# Mutating a nanobody against a bacterial mobilisation domain

The target is a bacterial mobilisation domain-containing protein from Bacillota.

Target sequence, possibly one domain of the protein: MSAKDYELLKKKSAAAGLSANAWLMAQLATNRPVLHWEAETWEAIRFMDEAGREINAIARDFNSGYGTAEQLRRAVHLLGAVYEQLYALRKKGYLHAA

Starting nanobody, numbered sequentially along the chain: EVQLVESGGGLVKPGGSLRLSCAASGFSIRFYLMAWFRQAPGKEREFVSAITSRGSTEYARSVKGRFTISRDNAKNSLYLQMNSLRAEDTAVYYCAASFYFEVPTGEEDYDYWGQGTLVTVSS

Here is the predicted structure of the unmutated complex.
């Protein structure tokens, strides 16, 4: 971080009544560049999060002795759906590619 | 328990419109290819329309331009808007879900089925 960048950070944090670290953390929490994604990227993340919750519910049933072959088929399908979303994001350049 | 429940069927005159609904429970339709099939008396169940999890749609040639499939993932529901209805559209309409990511047209490739709703197009 340059001396110029540091002076700007101090100025902005002081104006907000925050330490430099607290101001930086607040910027990260309010959609800073790391979190600045197109709407379709956010929809894909929500899609994957919902699929993960369903997979977790199936796993809980299996851990409790209530799992069925039908649930296993759904869990495998959900994993395929998540993989498709990750591939679509990588293809658009939203995720690191090797 | 996985369940698909169709509604909105009824009696309608030729040229009329109906909107079918399919309410899903026990799974989220968001992750599935969803479809409508129909079965007229004495005939085999035939493909009508499908919509993929990503929103791509397919239609049987006989209904293309008259029927519109749509999904509402927040309501966990599938819809079929049927316009310009004809006597030959008379059938029991079934909602179905598939584990395929690309549209299959054979009923053997669909995993979850509803009980059907009757549509009668008659004068």
């Amino acid at each position: 971080m340059s001396a110029k960048d540091y002076e700007l950070l101090k100025k902005k944090s002081a104006a907000a009544g925050l330490s430099a670290n607290a101001w930086l953390m607040a910027q990260l929490a309010t959609n800073r560049p790391v979190l600045h994604w197109e709407a379709e990227t956010w929809e894909a993340i929500r899609f994957m999060d919902e699929a993960g919750r369903e997979i977790n519910a199936i796993a809980r049933d299996f851990n409790s002795g209530y799992g069925t072959a039908e649930q296993l088929r759904r869990a495998v399908h959900l994993l395929g759906a998540v993989y498709e979303q990750l591939y679509a994001l990588r293809k658009k350049g939203y995720l690191h590619a090797a | 328990e996985v369940q698909l429940v169709e509604s909105g069927g009824g009696l309608v005159k030729p040229g009329g419109s109906l909107r079918l609904s399919c309410a899903a429970s026990g799974f989220s339709i968001r992750f599935y290819l969803m479809a409508w099939f129909r079965q007229a008396p004495g005939k085999e169940r035939e493909f009508v329309s499908a919509i993929t999890s990503r929103g791509s749609t397919e239609y049987a040639r006989s209904v293309k331009g008259r029927f519109t499939i749509s999904r509402d993932n927040a309501k966990n529901s599938l819809y079929l808007q049927m316009n310009s209805l004809r006597a030959e559209d008379t059938a029991v309409y079934y909602c179905a879900a598939s584990f395929y990511f690309e549209v299959p047209t054979g009923e053997e490739d669909y995993d979850y089925w509803g009980q059907g709703t009757l549509v009668t197009v008659s004068s």

All structures and outcomes here are computed predictions, and none is measured in the lab.

## 1. What does S53T do?

The mutation adds a methyl group to the binder's Ser53, in the CDR2 loop. The starting design, our initial reference, has no reliable placement on the target, so its contacts are unknown.

Result: S53T is predicted to be neutral and is not kept. The placement stays uncertain.

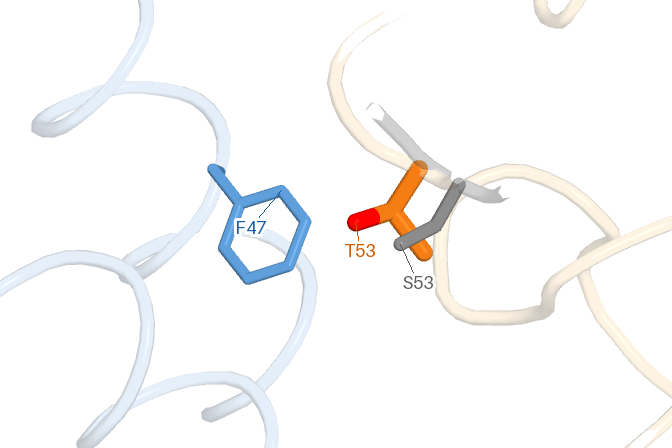
S53T near target Phe47, with the old side chain in gray, the new one in orange and the target in blue. The close-ups each come from a single predicted structure, whose polar contacts are dashed; only those that persist from model to model count as bonds in the text.

## 2. How do S28G, R30E and F31Y fare?

In CDR1, Ser28 loses its side chain, Arg30 gives way to the opposite charge, and Phe31 gains a hydroxyl.

Result: The mutant ranks lower than the reference, with no dependable contacts to explain why.

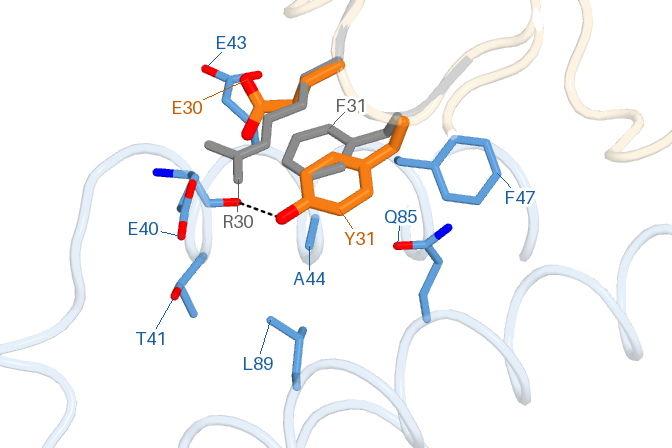
F31Y and R30E near target Glu43, Phe47 and Gln85, with the old binder laid onto the new pose.

## 3. What comes of S28R, R54K and F101R?

Arginines add positive charge to CDR1 and CDR3, while lysine preserves it at position 54 in CDR2.

Result: The ranking hardly moves, and the reference stays. The extra charge does not settle the binder on a site.

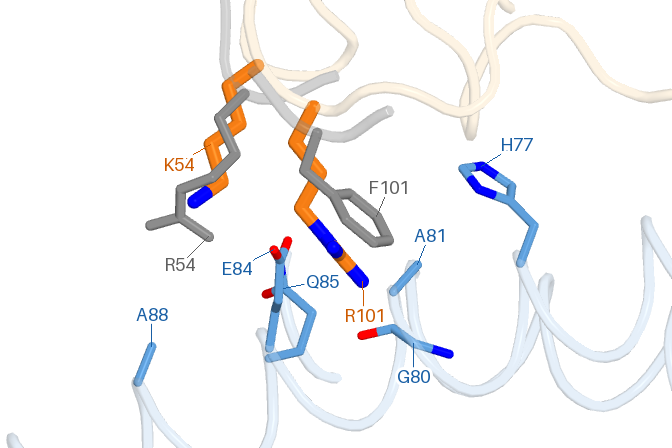
F101R and R54K beside target His77, Glu84 and Gln85.

## 4. What about S28N, R30F and Y112G?

CDR1 gains an amide and an aromatic ring, and CDR3 loses the entire side chain of Tyr112.

Result: The calculation disfavors this combination. The modelled complex is too uncertain to supply a reason.

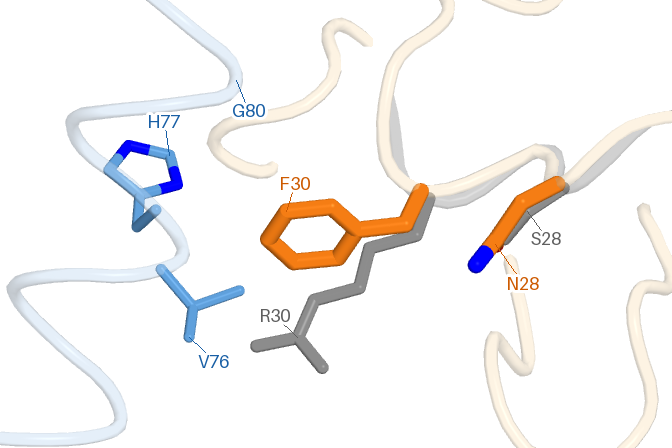
R30F and S28N near target Val76, His77 and Gly80, with the old binder overlaid on the new pose.

## 5. What is the effect of R30I, F101T and Y112N?

Arg30 becomes hydrophobic, and two CDR3 aromatics become smaller and polar.

Result: The predicted effect is negative, and where the binder sits remains unresolved.

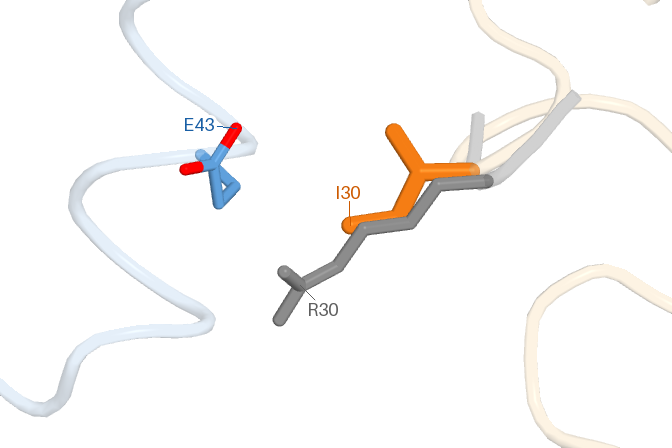
R30I near target Glu43, with the old binder overlaid on the new pose.

## 6. Where do F27W, R30M and D111Q rank?

The ring at CDR1 position 27 grows, while Arg30 and CDR3's Asp111 lose their charges.

Result: This mutant ranks lower. Every replacement of Arg30 so far accompanies a drop, which hints that the arginine is useful, although none is tested alone.

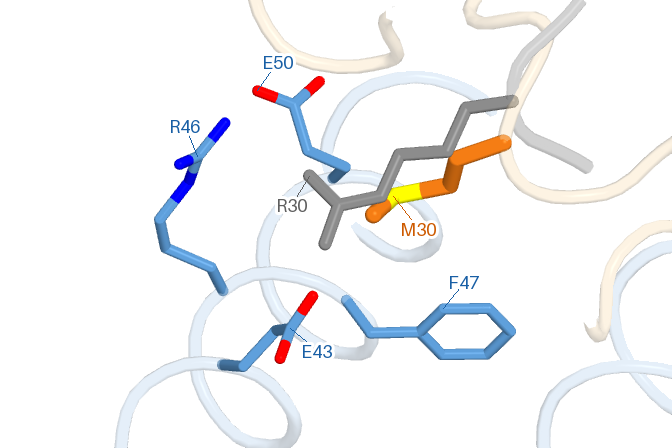
R30M among target Glu43, Arg46, Phe47 and Glu50.

## 7. Does R54L make a difference?

A long, charged CDR2 side chain is swapped for a shorter hydrophobic one.

Result: R54L is predicted to be neutral and is set aside. No trustworthy binding mode emerges.

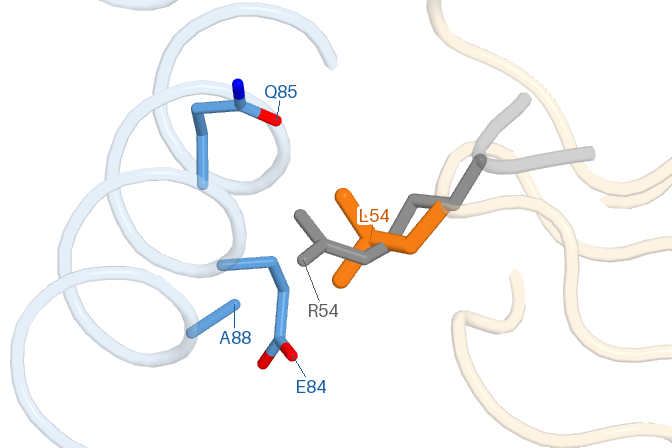
R54L beside target Glu84, Gln85 and Ala88.

## 8. What happens with R54S, F99E and D111P?

Arg54 shrinks to serine. In CDR3, Phe99 becomes acidic and Asp111 becomes proline, which restricts the backbone.

Result: The set is predicted to be deleterious, for reasons the uncertain structure cannot reveal.

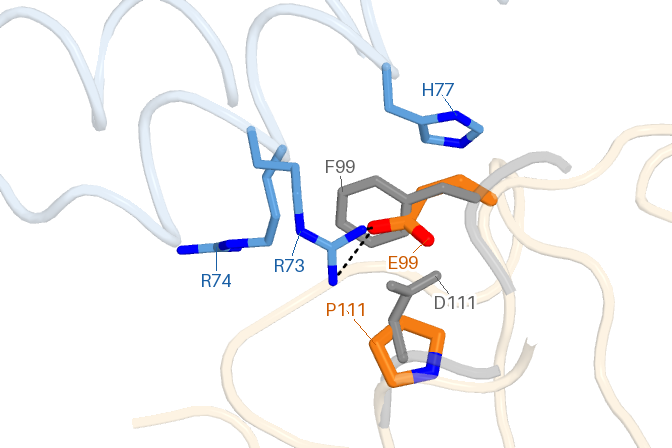
F99E and D111P with target Arg73, Arg74 and His77.

## 9. How do R30W, Y32S and F101T compare?

CDR1 gains a bulky ring at position 30, while small hydroxyl side chains replace its Tyr32 and CDR3's Phe101.

Result: They rank lower than the reference, again without a well-defined interface to interpret.

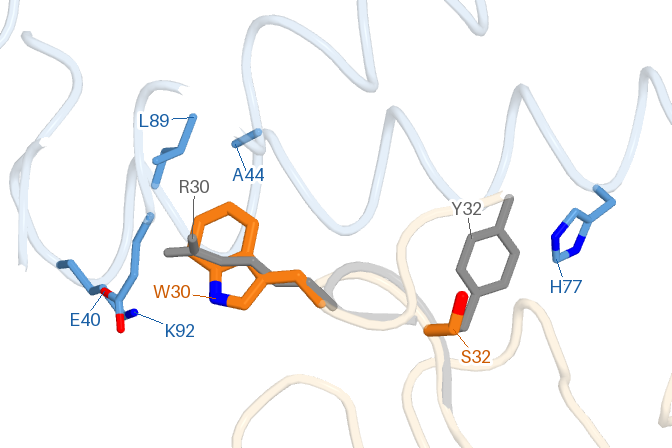
R30W and Y32S near target Glu40, His77 and Leu89, with the old binder laid onto the new pose.

## 10. What do R54G, F99Y and E102F change?

CDR2 loses the Arg54 side chain. In CDR3, Phe99 gains a hydroxyl and Glu102 turns aromatic.

Result: The mutant is disfavored by the calculation. Its contacts are too doubtful to point to a cause.

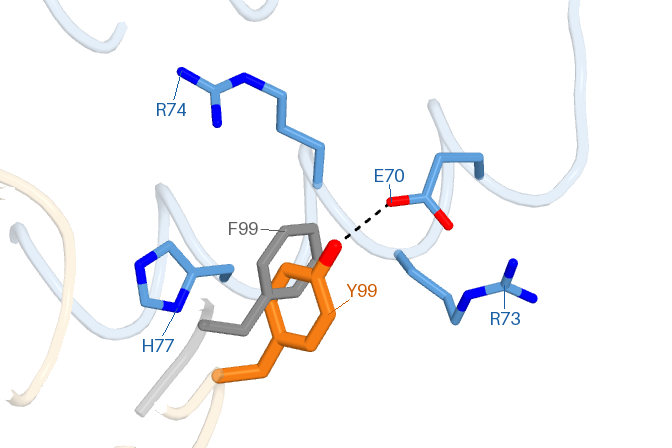
F99Y beside target Glu70, Arg73, Arg74 and His77.

## 11. What comes of F31L, F99L and Y100K?

Phe31 in CDR1 and Phe99 in CDR3 become leucines, and the adjacent Tyr100 becomes lysine. None of the old rings has known contacts.

Result: The mutant ranks higher and becomes the reference. The binder now takes a defined position against the target's helices. Leu31 nestles among target Phe47, Glu50, Ala51, Glu54 and Leu78, while Leu99 lies against target Arg73 and His77. Both leucines have backbone hydrogen bonds with His77, which the binder's Lys100 only grazes.

Leucine is hydrophobic but less bulky than phenylalanine, so it may let the loops get close enough to form those bonds. The three mutations arrive together, however, and none can take sole credit.

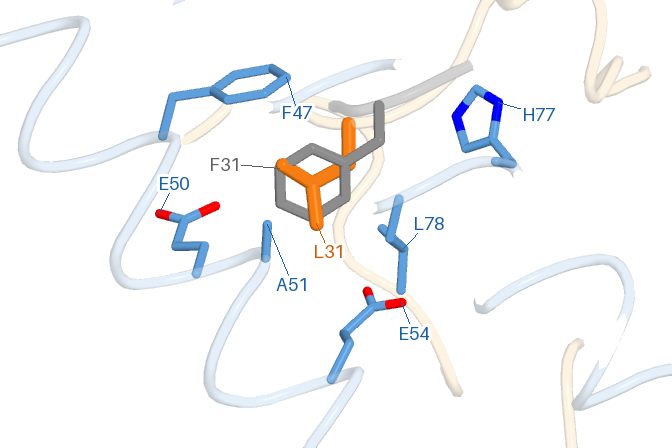
F31L among target Phe47, Glu50, Ala51, Glu54, His77 and Leu78.

## 12. How do L31Y, L99P and F101M fare?

Tyrosine and proline replace the two leucines bonded to target His77. Methionine replaces Phe101, which rests on target His77, Gly80, Ala81 and Glu84.

Result: The predicted effect is strongly negative, and the defined placement is lost. Tyrosine may be too large for the space around position 31. Proline lacks a backbone NH and could disrupt the hydrogen bond or loop shape at 99.

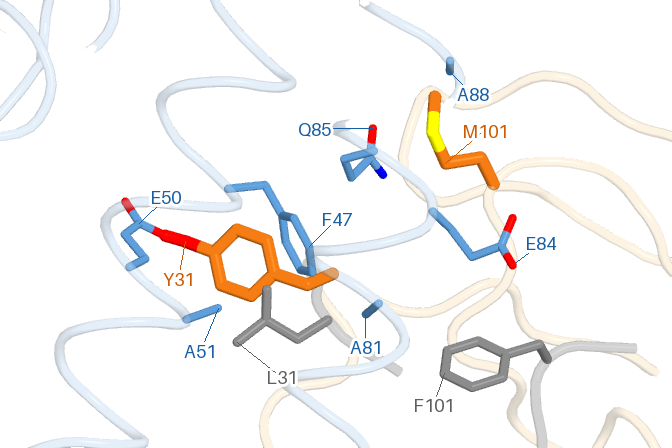
L31Y and F101M with target Phe47, Glu50, Ala81 and Glu84.

## 13. What happens with S53T, R54L and F101L?

In the reference, Ser53 just brushes target Phe47, and Arg54 makes only glancing contact with target Glu84, Gln85 and Ala88. Phe101 lies along the target helix from His77 to Glu84.

Result: The calculation favors the combination, and all three mutations carry forward. Thr53 presses against target Phe47 and gains a backbone hydrogen bond with Gln85. Leu54 settles onto target Glu84, Gln85 and Ala88, while Leu101 keeps a smaller footprint on Ala81 and Glu84.

Closer CDR2 packing is a plausible reason, since even glutamate and glutamine have carbon stems that a leucine can lean on. S53T and R54L are each neutral in the starting design, so they may help only once the binder is seated, or the gain may depend on F101L.

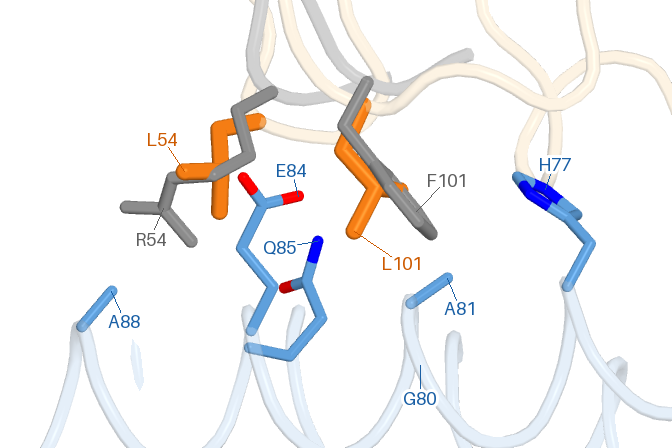
F101L and R54L along target His77, Ala81, Glu84, Gln85 and Ala88.

## 14. What about F27K, S28Y and L101V?

Phe27 skims target Glu54 and Arg74. Ser28 hydrogen-bonds to target Glu50 and has a backbone hydrogen bond with Glu54, and Leu101 covers target Ala81 and Glu84.

Result: The mutant ranks far lower and cannot be placed reliably. A tyrosine may not fit where serine makes its short-range bond, and valine may fall short of the surface that leucine reaches.

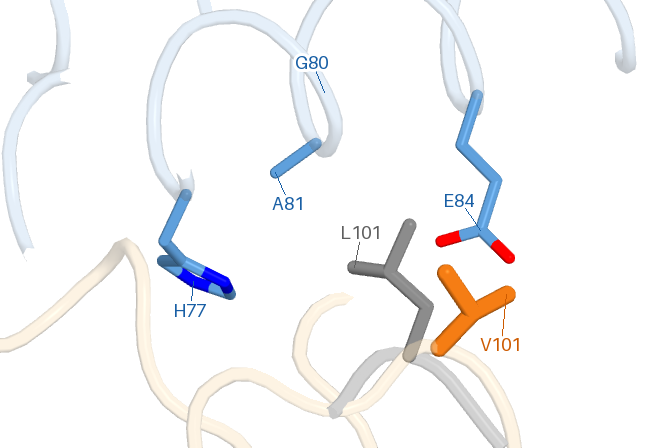
L101V near target His77, Gly80, Ala81 and Glu84, with the mutant laid onto the reference pose.

## 15. What do F27Y, Y32W and Y112E change?

Phe27 is peripheral, whereas Tyr32 hydrogen-bonds to target Glu54 and packs against it, Arg74, His77 and Leu78. Tyr112 lies on target Glu70 and Arg74, with a hydrogen bond to the former.

Result: Together they are predicted to be highly deleterious, leaving no clear binding mode. Tryptophan probably cannot reproduce the bonding geometry of Tyr32, and a glutamate at 112 could be repelled by target Glu70.

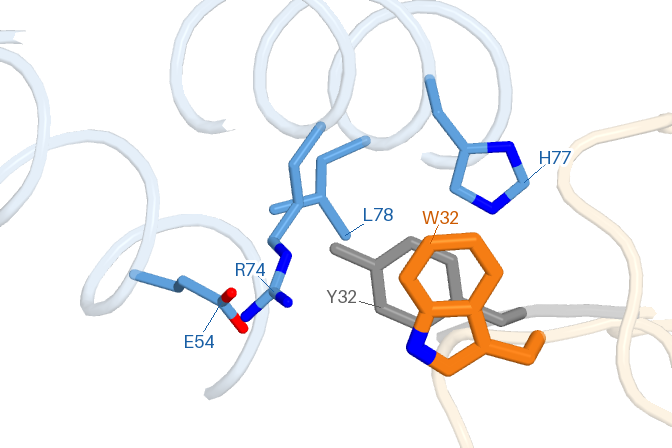
Y32W among target Glu54, Arg74, His77 and Leu78.

## 16. What is the effect of T53F, L54W and L99Y?

Three side chains become aromatic. Thr53 contacts target Phe47, Leu54 contacts target Glu84, Gln85 and Ala88, and Leu99 contacts target Arg73, Arg74 and His77.

Result: The calculation strongly disfavors this mutant, and its position becomes uncertain. These sites are already packed, so larger rings may push the loops away from the helices.

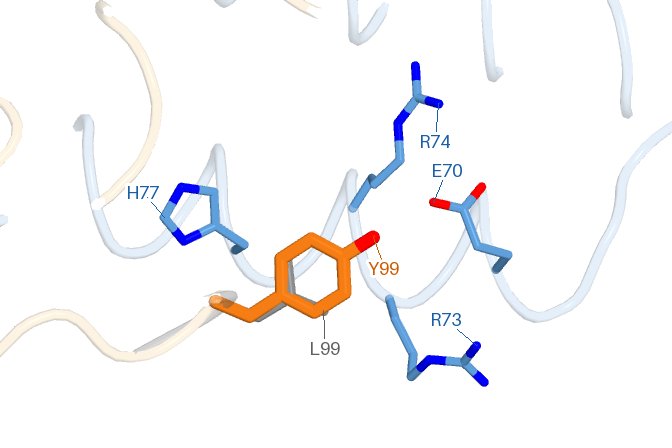
L99Y beside target Glu70, Arg73, Arg74 and His77.

## 17. Where do F27K, R30L and Y112R rank?

Arg30 forms salt bridges with target Glu43 and Glu50, and also lies against Phe47 and the like-charged Arg46. Phe27 sits at the interface's edge, and Tyr112 meets target Glu70 and Arg74.

Result: They rank far lower, with no dependable docking. Leucine cannot form the salt bridges, and new positive charges at 27 and 112 may be unwelcome near target Arg74. Either could account for the drop.

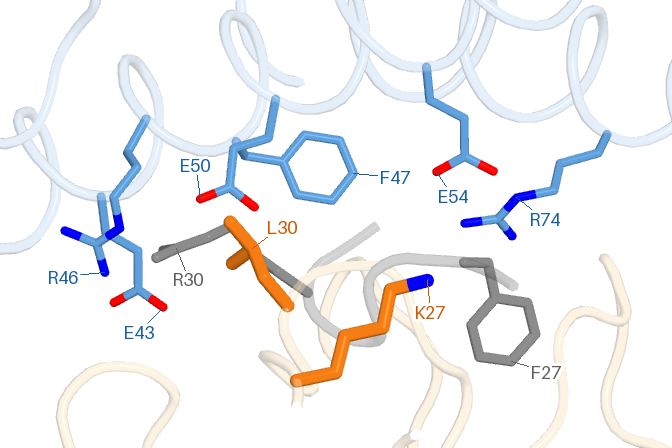
R30L and F27K with target Glu43, Arg46, Glu50, Glu54 and Arg74.

## 18. What does I29V do?

This trims one carbon from Ile29, a CDR1 residue with no consistent target contact.

Result: I29V is predicted to be beneficial and joins the reference. Val29 makes no steady contact either, and the binder's Tyr32 stops packing against target Glu54 while keeping its hydrogen bond. The contacts do not explain the gain, though a subtle change in loop shape is possible.

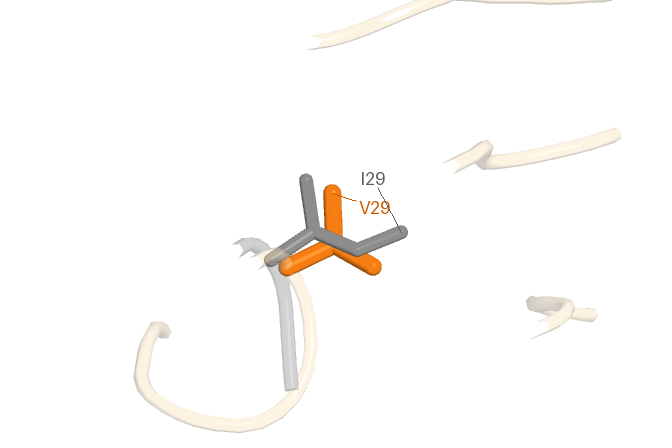
I29V, with no target residue close enough to draw.

## 19. How do L31F, L54S and K100N compare?

Leu31, lodged among target Phe47, Ala51, Leu78 and their neighbours, reverts to phenylalanine. Serine replaces Leu54, which covers target Glu84, Gln85 and Ala88, and asparagine replaces Lys100, which scarcely reaches target His77.

Result: The predicted effect is large and negative, and the binder loses its clear placement. This fits the idea that a ring is too bulky at 31, although lost packing at 54 or the change at 100 may contribute.

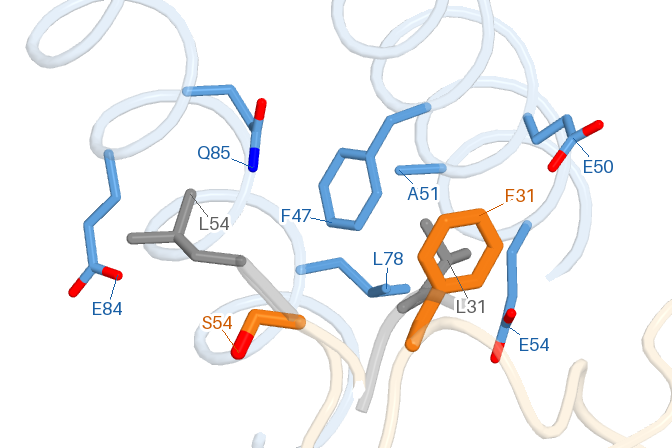
L31F and L54S with target Phe47, Ala51, Leu78, Glu84 and Gln85.

## The resulting design

The best design is mutant 18, which carries I29V, F31L, S53T, R54L, F99L, Y100K and F101L. It ranks far higher than the start, and its interface is predicted with moderate confidence.

Final sequence: EVQLVESGGGLVKPGGSLRLSCAASGFSVRLYLMAWFRQAPGKEREFVSAITTLGSTEYARSVKGRFTISRDNAKNSLYLQMNSLRAEDTAVYYCAASLKLEVPTGEEDYDYWGQGTLVTVSS

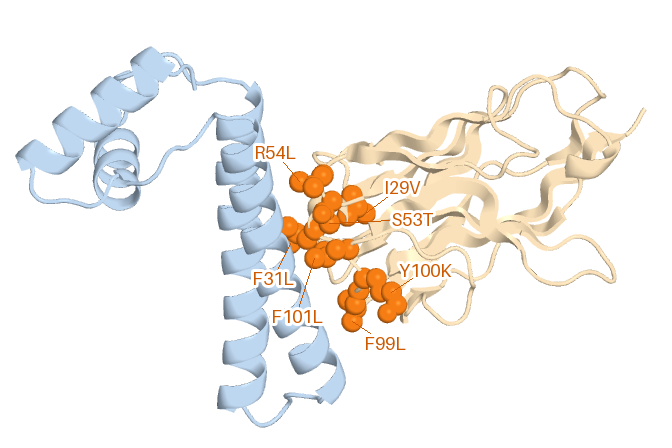
The final complex, with the target in pale blue, the binder in pale orange and side chains that differ from the start as orange spheres.

## What this target wants from a binder

The predictions favor medium-sized aliphatic side chains against the target's helices. The binder's Leu31 fits among target Phe47, Ala51 and Leu78, Leu99 rests on target Arg73 and His77, and both have backbone hydrogen bonds with His77. Leu54 and Leu101 cover the target stretch from Ala81 to Ala88. A compact Thr53 touches target Phe47 and hydrogen-bonds with Glu84 and Gln85. Behind the interface, valine is preferred to isoleucine at binder position 29.

Around this core, the favored design keeps its polar partners: Arg30 for target Glu43 and Glu50, Tyr32 for target Glu54, and Tyr112 for target Glu70. The small Gly26 and Ser28 add backbone hydrogen bonds with target Arg74 and Glu54, respectively.

The predictions argue against aromatic rings at binder positions 31, 53, 54 and 99, proline at 99, charge at 112, and replacing Arg30 or Tyr32. These warnings come from combined mutations, so they are firmer as a pattern than for any single position.